Side-chain lessons from a minibinder against a Spo0A homolog

The binder covered a surface formed by a helix near the start of the target, the beginning of a later helix, and the loops beside them. The target was a stage 0 sporulation protein A homolog from the Terrabacteria group, possibly just one domain of it, and the binder was a 93-residue miniprotein. Every structure and outcome here was computed, and none was tested by experiment.

Target sequence: MSCIKVLIVDDVTETRANLKRLLQLEPDIKVIGEAANGEEAIRQAEDLRPDVVLMDINMPVMNGLRASEAITLAYPAISIIILSVQGEPEYLERARLAGARDFLTKPFTIDELVKAIRQAYNPEKKHEKSWTAASDYGFA

Starting binder sequence: SDEEEDNVVIDAILEAATKVMNNPGSSPPEYAAVLLAIKAKIKVLKKRGLKTEKQRSNRGLKLQMLSRVFSRLKEKVKEQPGFAYLIDIVDNA

Modelled complex:
């Protein structure tokens, strides 16, 4: 079965383990790698070529955003979803400029996360307006 | 630690749930054992005194995962003729 290949980036080991367990409940999603910081995320994205990166930016926000920018520039086929407790417009705009496809505000449900992953992967549903900046699209 | 214990128990539950759901010959007691183990773990997680937002967030992820596995197992039970009585037993335990 062809699966959506996901890289999880989060500085907390327990969070990565729990996200992996949640995502592996879906038959069309496979977590193929993990990273604890932005530098590891760049290396893992290069080595593993995931379809989707879940980039948690609750550590130094700029570390995750800079990694997102680097990955997007080097590997534009990789879709980045940013996960954040911060929903402020400034961070949303910086995420967009860093090349992220979507932005999810914590707390989110597994259904919201899985929907975002599938939308970021599906080429027929990729559109220039995948962002929540247009109020009701991409929700958070 | 609680995190280490959670990892061991949750991984065992996930392994058992996968085996039971993928085996067409799985018996009602095999389903019940996994369903009751999930229910017990959810009770443990809900009673735990947590002080930080990170701890509460991680508990939330564990609860969502366990709840989803619980629901899928119940759906699988309902698909099988004669297994529906398990739902009442597990719900009342």
């Amino acid at each position: 079965m062809s699966c959506i290949k996901v890289l999880i980036v989060d500085d907390v080991t327990e969070t990565r383990a729990n996200l992996k367990r949640l995502l592996q409940l879906e038959p069309d999603i496979k977590v193929i790698g993990e990273a604890a910081n932005g530098e590891e995320a760049i290396r893992q994205a290069e080595d593993l070529r995931p379809d989707v990166v879940l980039m948690d930016i609750n550590m130094p926000v700029m570390n995750g955003l800079r990694a997102s920018e680097a990955i997007t520039l080097a590997y534009p086929a990789i879709s980045i979803i940013i996960l954040s407790v911060q929903g402020e417009p400034e961070y949303l705009e910086r995420a967009r400029l860093a090349g992220a496809r979507d932005f999810l505000t914590k707390p989110f449900t597994i259904d919201e996360l899985v929907k975002a992953i599938r939308q970021a992967y599906n080429p027929e549903k990729k559109h220039e307006k995948s962002w929540t900046a247009a109020s009701d699209y991409g929700f958070a | 630690s609680d995190e280490e214990e959670d990892n061991v128990v949750i991984d065992a539950i996930l392994e058992a749930a996968t085996k039971v759901m993928n085996n067409p010959g799985s018996s009602p007691p095999e389903y019940a054992a996994v369903l009751l183990a999930i229910k017990a773990k959810i009770k443990v997680l809900k009673k735990r005194g947590l002080k930080t937002e990170k701890q509460r967030s991680n508990r939330g992820l564990k609860l969502q995962m366990l709840s989803r596995v619980f629901s899928r197992l119940k759906e699988k039970v309902k698909e099988q003729p004669g297994f529906a009585y398990l739902i009442d037993i597990v719900d009342n335990a």

On the target, L19, L22, L25 and I110 formed a hydrophobic patch. Polar E14, T15, N18 and R21 lay along the first helix, acidic E26 and D111 bordered the patch, and a loop ran from K106 to T109. The binder laid its helix 3 across this surface, with helix 1 alongside near the target's E14 and R21. Each design was made from the best one so far, called the parent, and compared with it.

G60Y, in helix 3, was predicted to perform better against the target than the parent. Glycine had made no steady contact, whereas tyrosine packed on the target's P107. Aromatic rings sit well against proline, and replacing glycine may also have steadied the helix. This design became the parent.

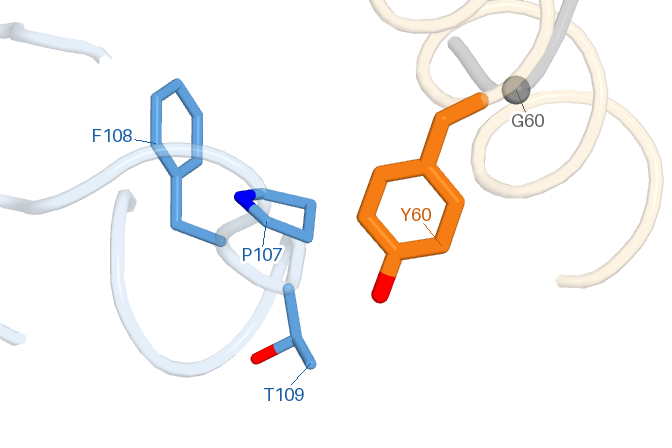
G60Y near the target's P107, F108 and T109, with the old side chain gray, the new one orange and target residues blue. Each close-up shows one of several predicted models, with close polar atoms joined by dashes; the description keeps to bonds found in a majority of the models.

The L14S+N58Q variant was predicted to bind worse. In helix 1, serine gave up leucine's packing on the target's R21, although the binder's I10 now packed there. In helix 3, N58 had rested on the target's E14 and hydrogen-bonded to N18, while the longer glutamine bonded to T15 instead. Either substitution could have been responsible, and neither was kept.

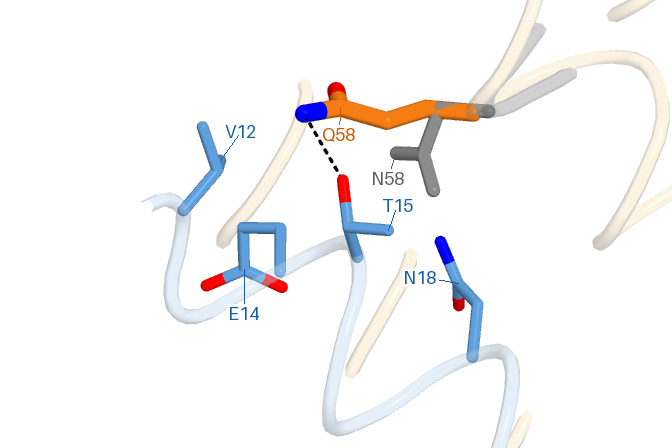
N58Q beside the target's V12, E14, T15 and N18.

D11W, in helix 1, was very harmful to predicted binding. Aspartate had formed a salt bridge with the target's R21, and with tryptophan the binder could no longer be placed reliably. Losing the charge, adding a bulky ring, or both could explain this.

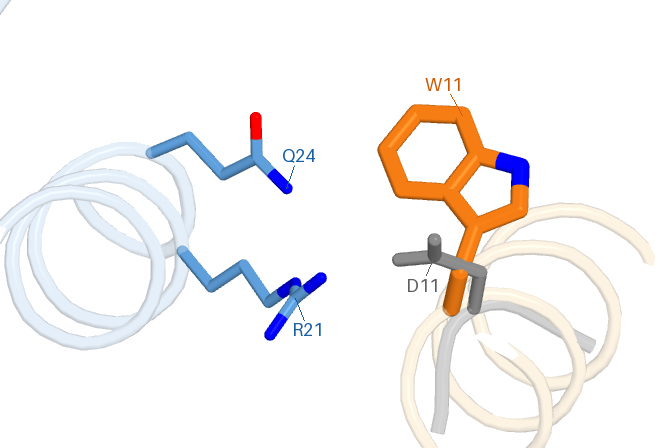
D11W near the target's R21 and Q24.

With I10L+N58K, modelled engagement of the target waned sharply. Leucine in helix 1 packed on the target's R21, which isoleucine had only grazed. K58 formed a salt bridge with the target's E14, but asparagine's hydrogen bond to N18 disappeared, as did the packing of the binder's K54 on the target's V12. The new contacts apparently did not repay the losses.

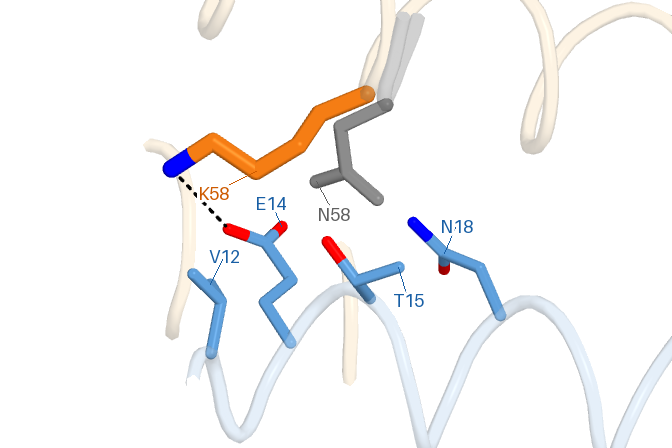
N58K beside the target's V12, E14, T15 and N18.

Q64F+R72H, both in helix 3, performed far worse than the parent in the prediction, leaving no dependable binding mode. Q64 had hydrogen-bonded to the backbone of the target's F108 and I110 and packed on T109. R72 had paired with the target's E26, rested on L25 and bonded to its backbone. Phenylalanine cannot replace an amide's hydrogen bonds, and histidine is shorter than arginine and mostly uncharged, so both may have contributed.

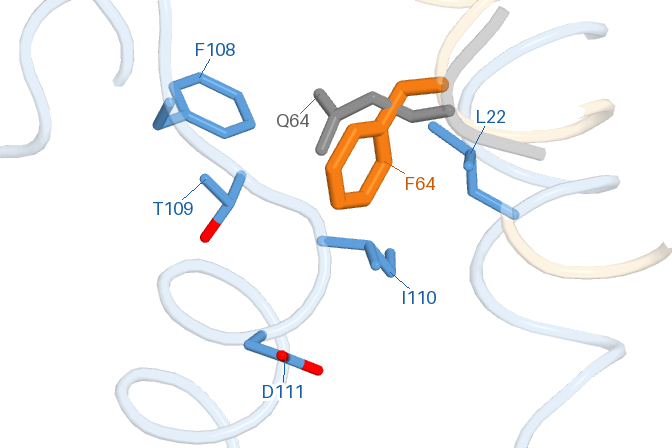
Q64F among the target's L22, F108, T109, I110 and D111.

The N7D variant was expected to bind about as well as the parent. In helix 1, a hydrogen bond to the target's R21 became a salt bridge. The binder's D11 already paired with that arginine, so another acid may have had little to add. N7 stayed.

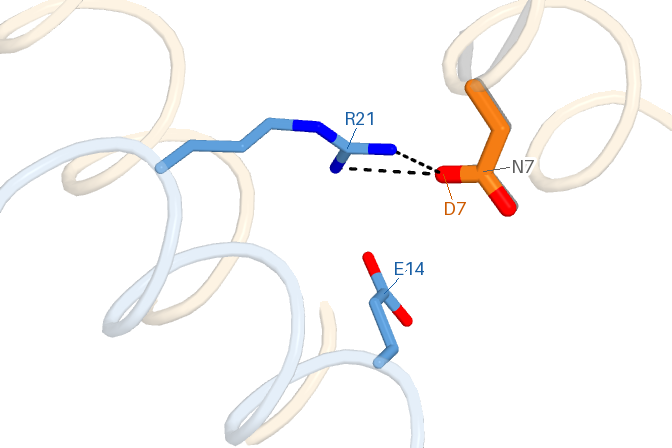
N7D near the target's E14 and R21.

S57Y, in helix 3, was highly beneficial to predicted binding. Serine had made no lasting contact, but tyrosine packed on the target's T15 and K106. The binder's neighbouring N58 also gained packing on T15 and a hydrogen bond to its backbone. The ring probably filled unused space between the target's helix and loop, where threonine's methyl group and lysine's hydrocarbon stem offered nonpolar surface. This became the parent.

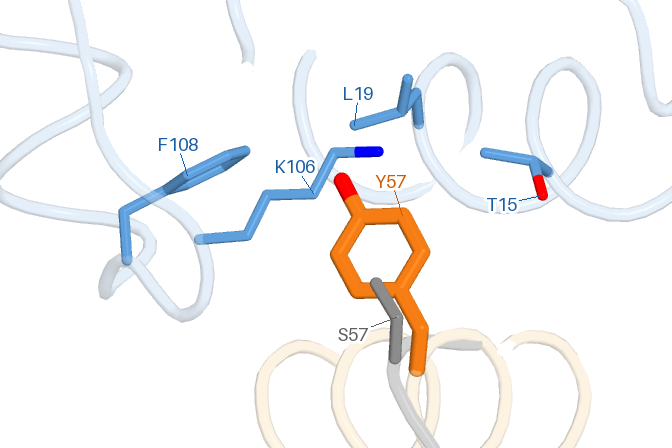
S57Y with the target's T15, L19, K106 and F108.

Predicted engagement fell steeply with D11E+L61A, and no trustworthy complex emerged. Glutamate kept the charge in helix 1 but lengthened the side chain that had paired with the target's R21. Alanine in helix 3 removed most of a leucine that had packed on the target's N18 and L19. A central cavity and a misplaced charge were both plausible causes.

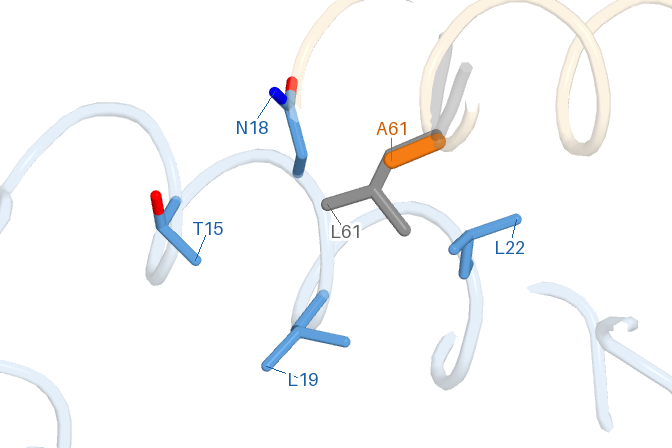
L61A facing the target's T15, N18, L19 and L22.

Y60Q+V69Y, both in helix 3, was computed to perform worse than the parent. Y60 had been packing on the target's P107 and F108, and glutamine held neither. Y69 rested on the target's L25 as valine had, but the binder's R72 lost its bond to the L25 backbone, while its I10 gained packing on R21. The result fitted the earlier benefit of a ring at 60, though Y69 may have shared the blame.

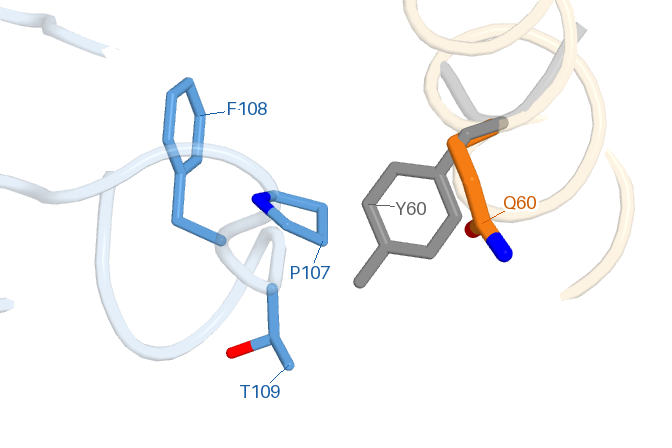
Y60Q beside the target's P107, F108 and T109.

The L50V variant was predicted to bind about equally well. Neither side chain made steady contact from this binder loop, so trimming it presumably left the interface alone. It was not carried forward.

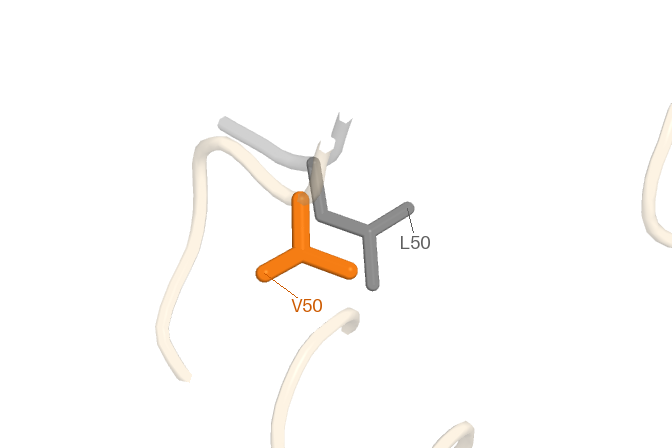
L50V, with no target residue close enough to draw.

N58G, in helix 3, did great harm to modelled binding. Asparagine had packed on the target's E14 and T15 and hydrogen-bonded to N18 and to both the side chain and backbone of T15. Glycine merely brushed N18. This single substitution showed the position's importance, probably through that polar network, although glycine also tends to weaken helices.

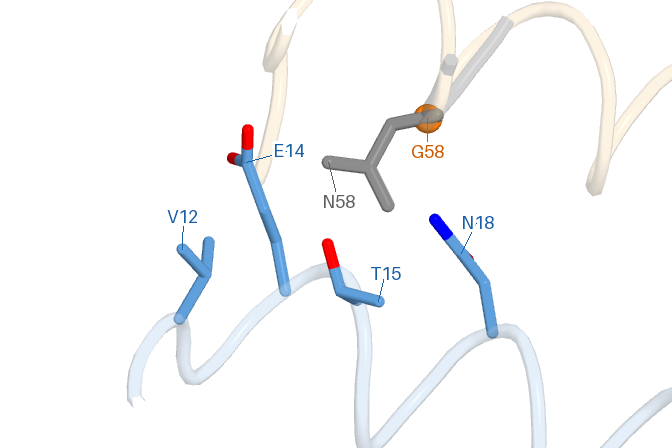
N58G beside the target's V12, E14, T15 and N18.

With I10Y+K62R, computed engagement waned. Tyrosine in helix 1 only skimmed the target's N18 and R21. Arginine in helix 3 kept lysine's salt bridge with the target's E14 but not its packing on N18. Elsewhere, the binder's E3 stopped packing on E14, N7 lost its bond to R21, and N58 lost its bond to the T15 backbone. The larger side chains may have nudged their neighbours out of place.

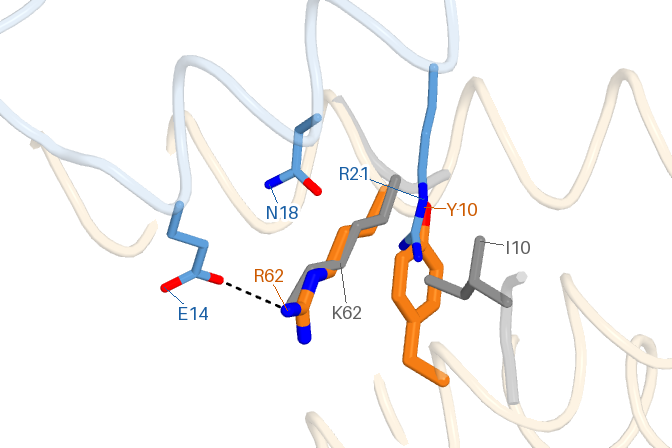
K62R and I10Y near the target's E14, N18 and R21.

The Q64D variant was predicted to perform far worse than the parent. Glutamine had hydrogen-bonded from helix 3 to the backbone of the target's I110, whereas aspartate only packed on that residue. Aspartate is shorter, cannot donate a hydrogen bond when charged, and is costly to bury. Together with the phenylalanine design, this suggested a need for glutamine's reach and neutral amide.

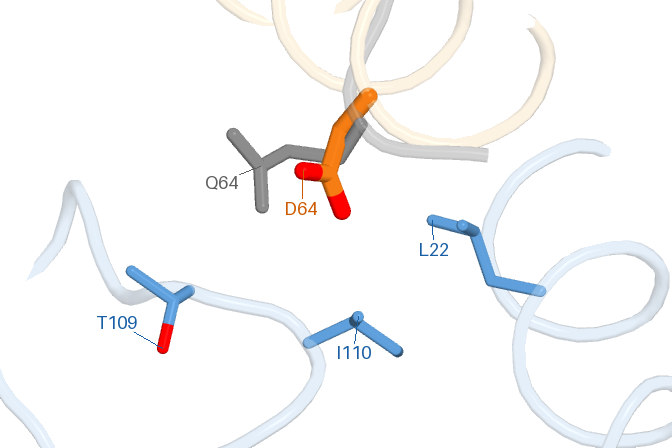
Q64D near the target's L22, T109 and I110.

The M65T+R68N variant, altered in helix 3, was expected to bind about as well as the parent. Threonine kept methionine's packing on the target's R21 but not on L22 or L25. Asparagine kept arginine's packing on the target's I110 but lost L25 and the salt bridges with E26 and D111. The contacts did not explain why so much could go at no apparent cost. Neither substitution was kept.

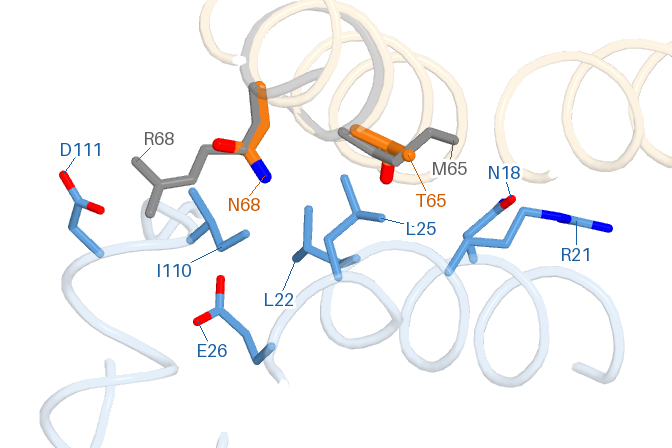
R68N and M65T with the target's N18, R21, L22, L25, E26, I110 and D111.

E53K, in helix 3, was inconsequential for predicted binding. Neither residue touched the target consistently, which probably explained why even a charge reversal was tolerated. The parent stood.

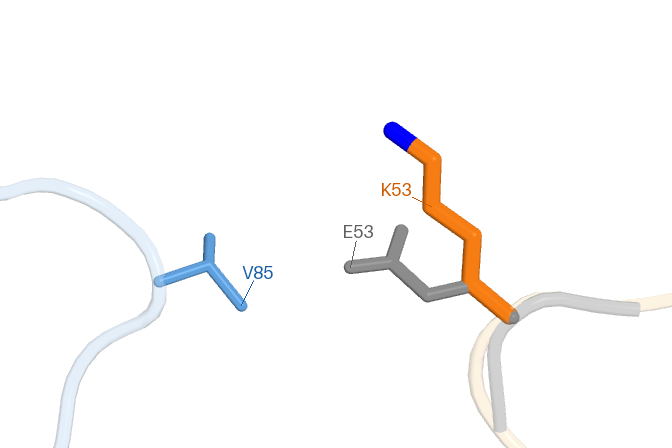
E53K near the target's V85.

When N7D was tried on the parent carrying both tyrosines, modelled engagement again persisted essentially unchanged. The helix 1 hydrogen bond to the target's R21 once more became a salt bridge, and the substitution was left behind.

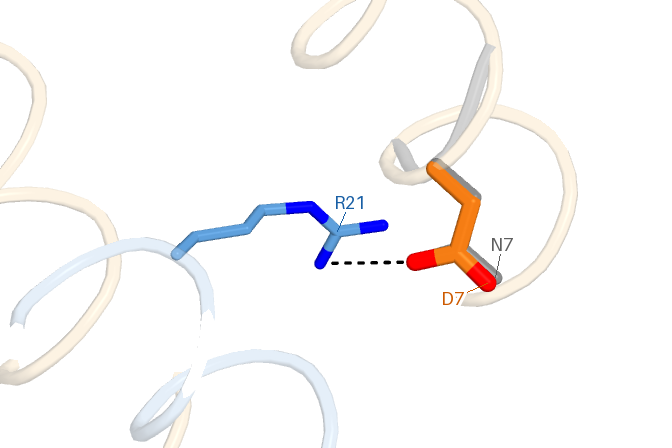
N7D beside the target's R21.

N7A+M65V was predicted to perform better than the parent. Alanine in helix 1 gave up the hydrogen bond to the target's R21 and only grazed it. Valine in helix 3 still packed on the target's R21 and L22 but no longer reached L25. The contacts alone did not explain the gain. Alanine favors helices and valine is less flexible than methionine, so either might have helped. Both entered the new parent.

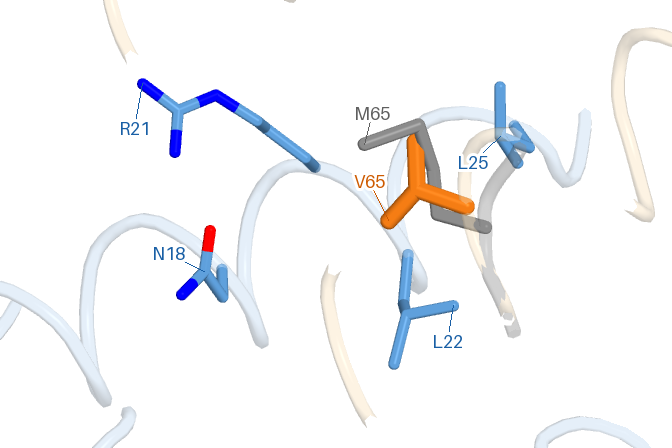
M65V facing the target's N18, R21, L22 and L25.

The N58S variant was computed to bind worse. Serine lost asparagine's hydrogen bonds to the target's T15 and N18, keeping only faint contact with E14 and N18. The binder's K62 also lost its salt bridge with E14. New packing of the binder's L61 on T15 and Q64 on L22 did not compensate, nor did relief of the like-charge approach between its D6 and E14. Serine was probably too short to sustain the network.

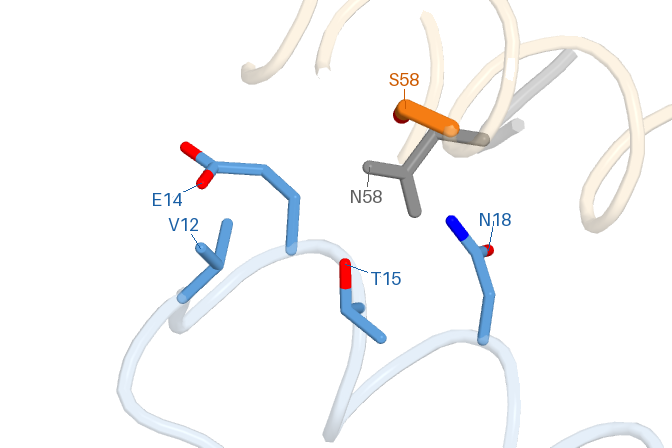
N58S beside the target's V12, E14, T15 and N18.

A7M, in helix 1, was harmful to predicted binding. Alanine had made only glancing contact with the target's R21, and methionine did little more against A17 and R21. A long, flexible side chain seemed to have little to pack into here, and A7 stayed.

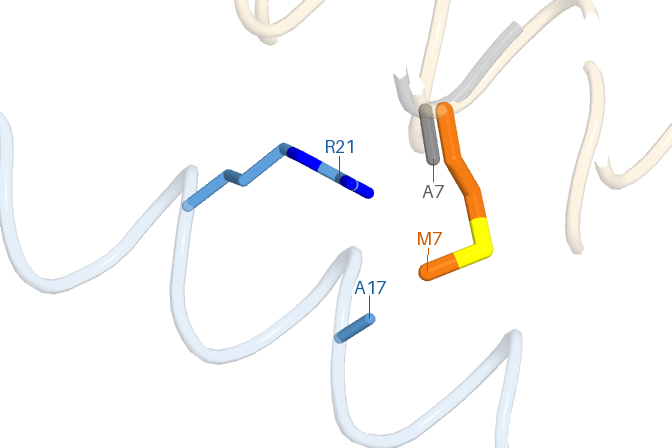
A7M near the target's A17 and R21.

The best design carried N7A+S57Y+Y60 in the sense of inheriting every accepted step, namely G60Y, S57Y and N7A+M65V. It was predicted to bind far better than the start, with a confidently modelled interface.

Final binder sequence: SDEEEDAVVIDAILEAATKVMNNPGSSPPEYAAVLLAIKAKIKVLKKRGLKTEKQRYNRYLKLQVLSRVFSRLKEKVKEQPGFAYLIDIVDNA

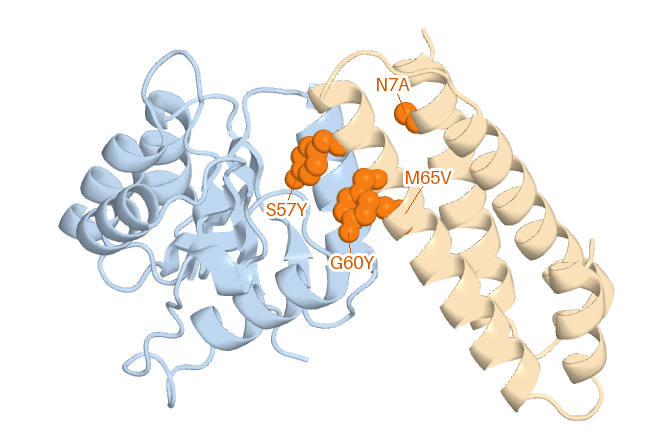
The whole final complex, with the target pale blue, the binder pale orange and side chains that differ from the start as orange spheres.

For this target, the predictions favored a helix 3 with tyrosines at 57 and 60, packing on the target's T15 and on its loop from K106 to F108. They favored neutral amides of the right length nearby: N58 for the target's T15 and N18, and Q64 for the backbone of F108 and I110. In helix 1, they favored D11 opposite the target's R21 and a small residue at 7.

The binder's L61, V65 and V69 supplied nonpolar cover for the target's L19, L22 and L25, and its K62 and R72 paired with E14 and E26, though none was tested alone. Positions 50 and 53 tolerated change, as did R68 alongside M65T. The predictions argued against replacing either amide, putting a large ring at 11, or lengthening the side chain at 7 to methionine, and adding a salt bridge was no guarantee of improvement.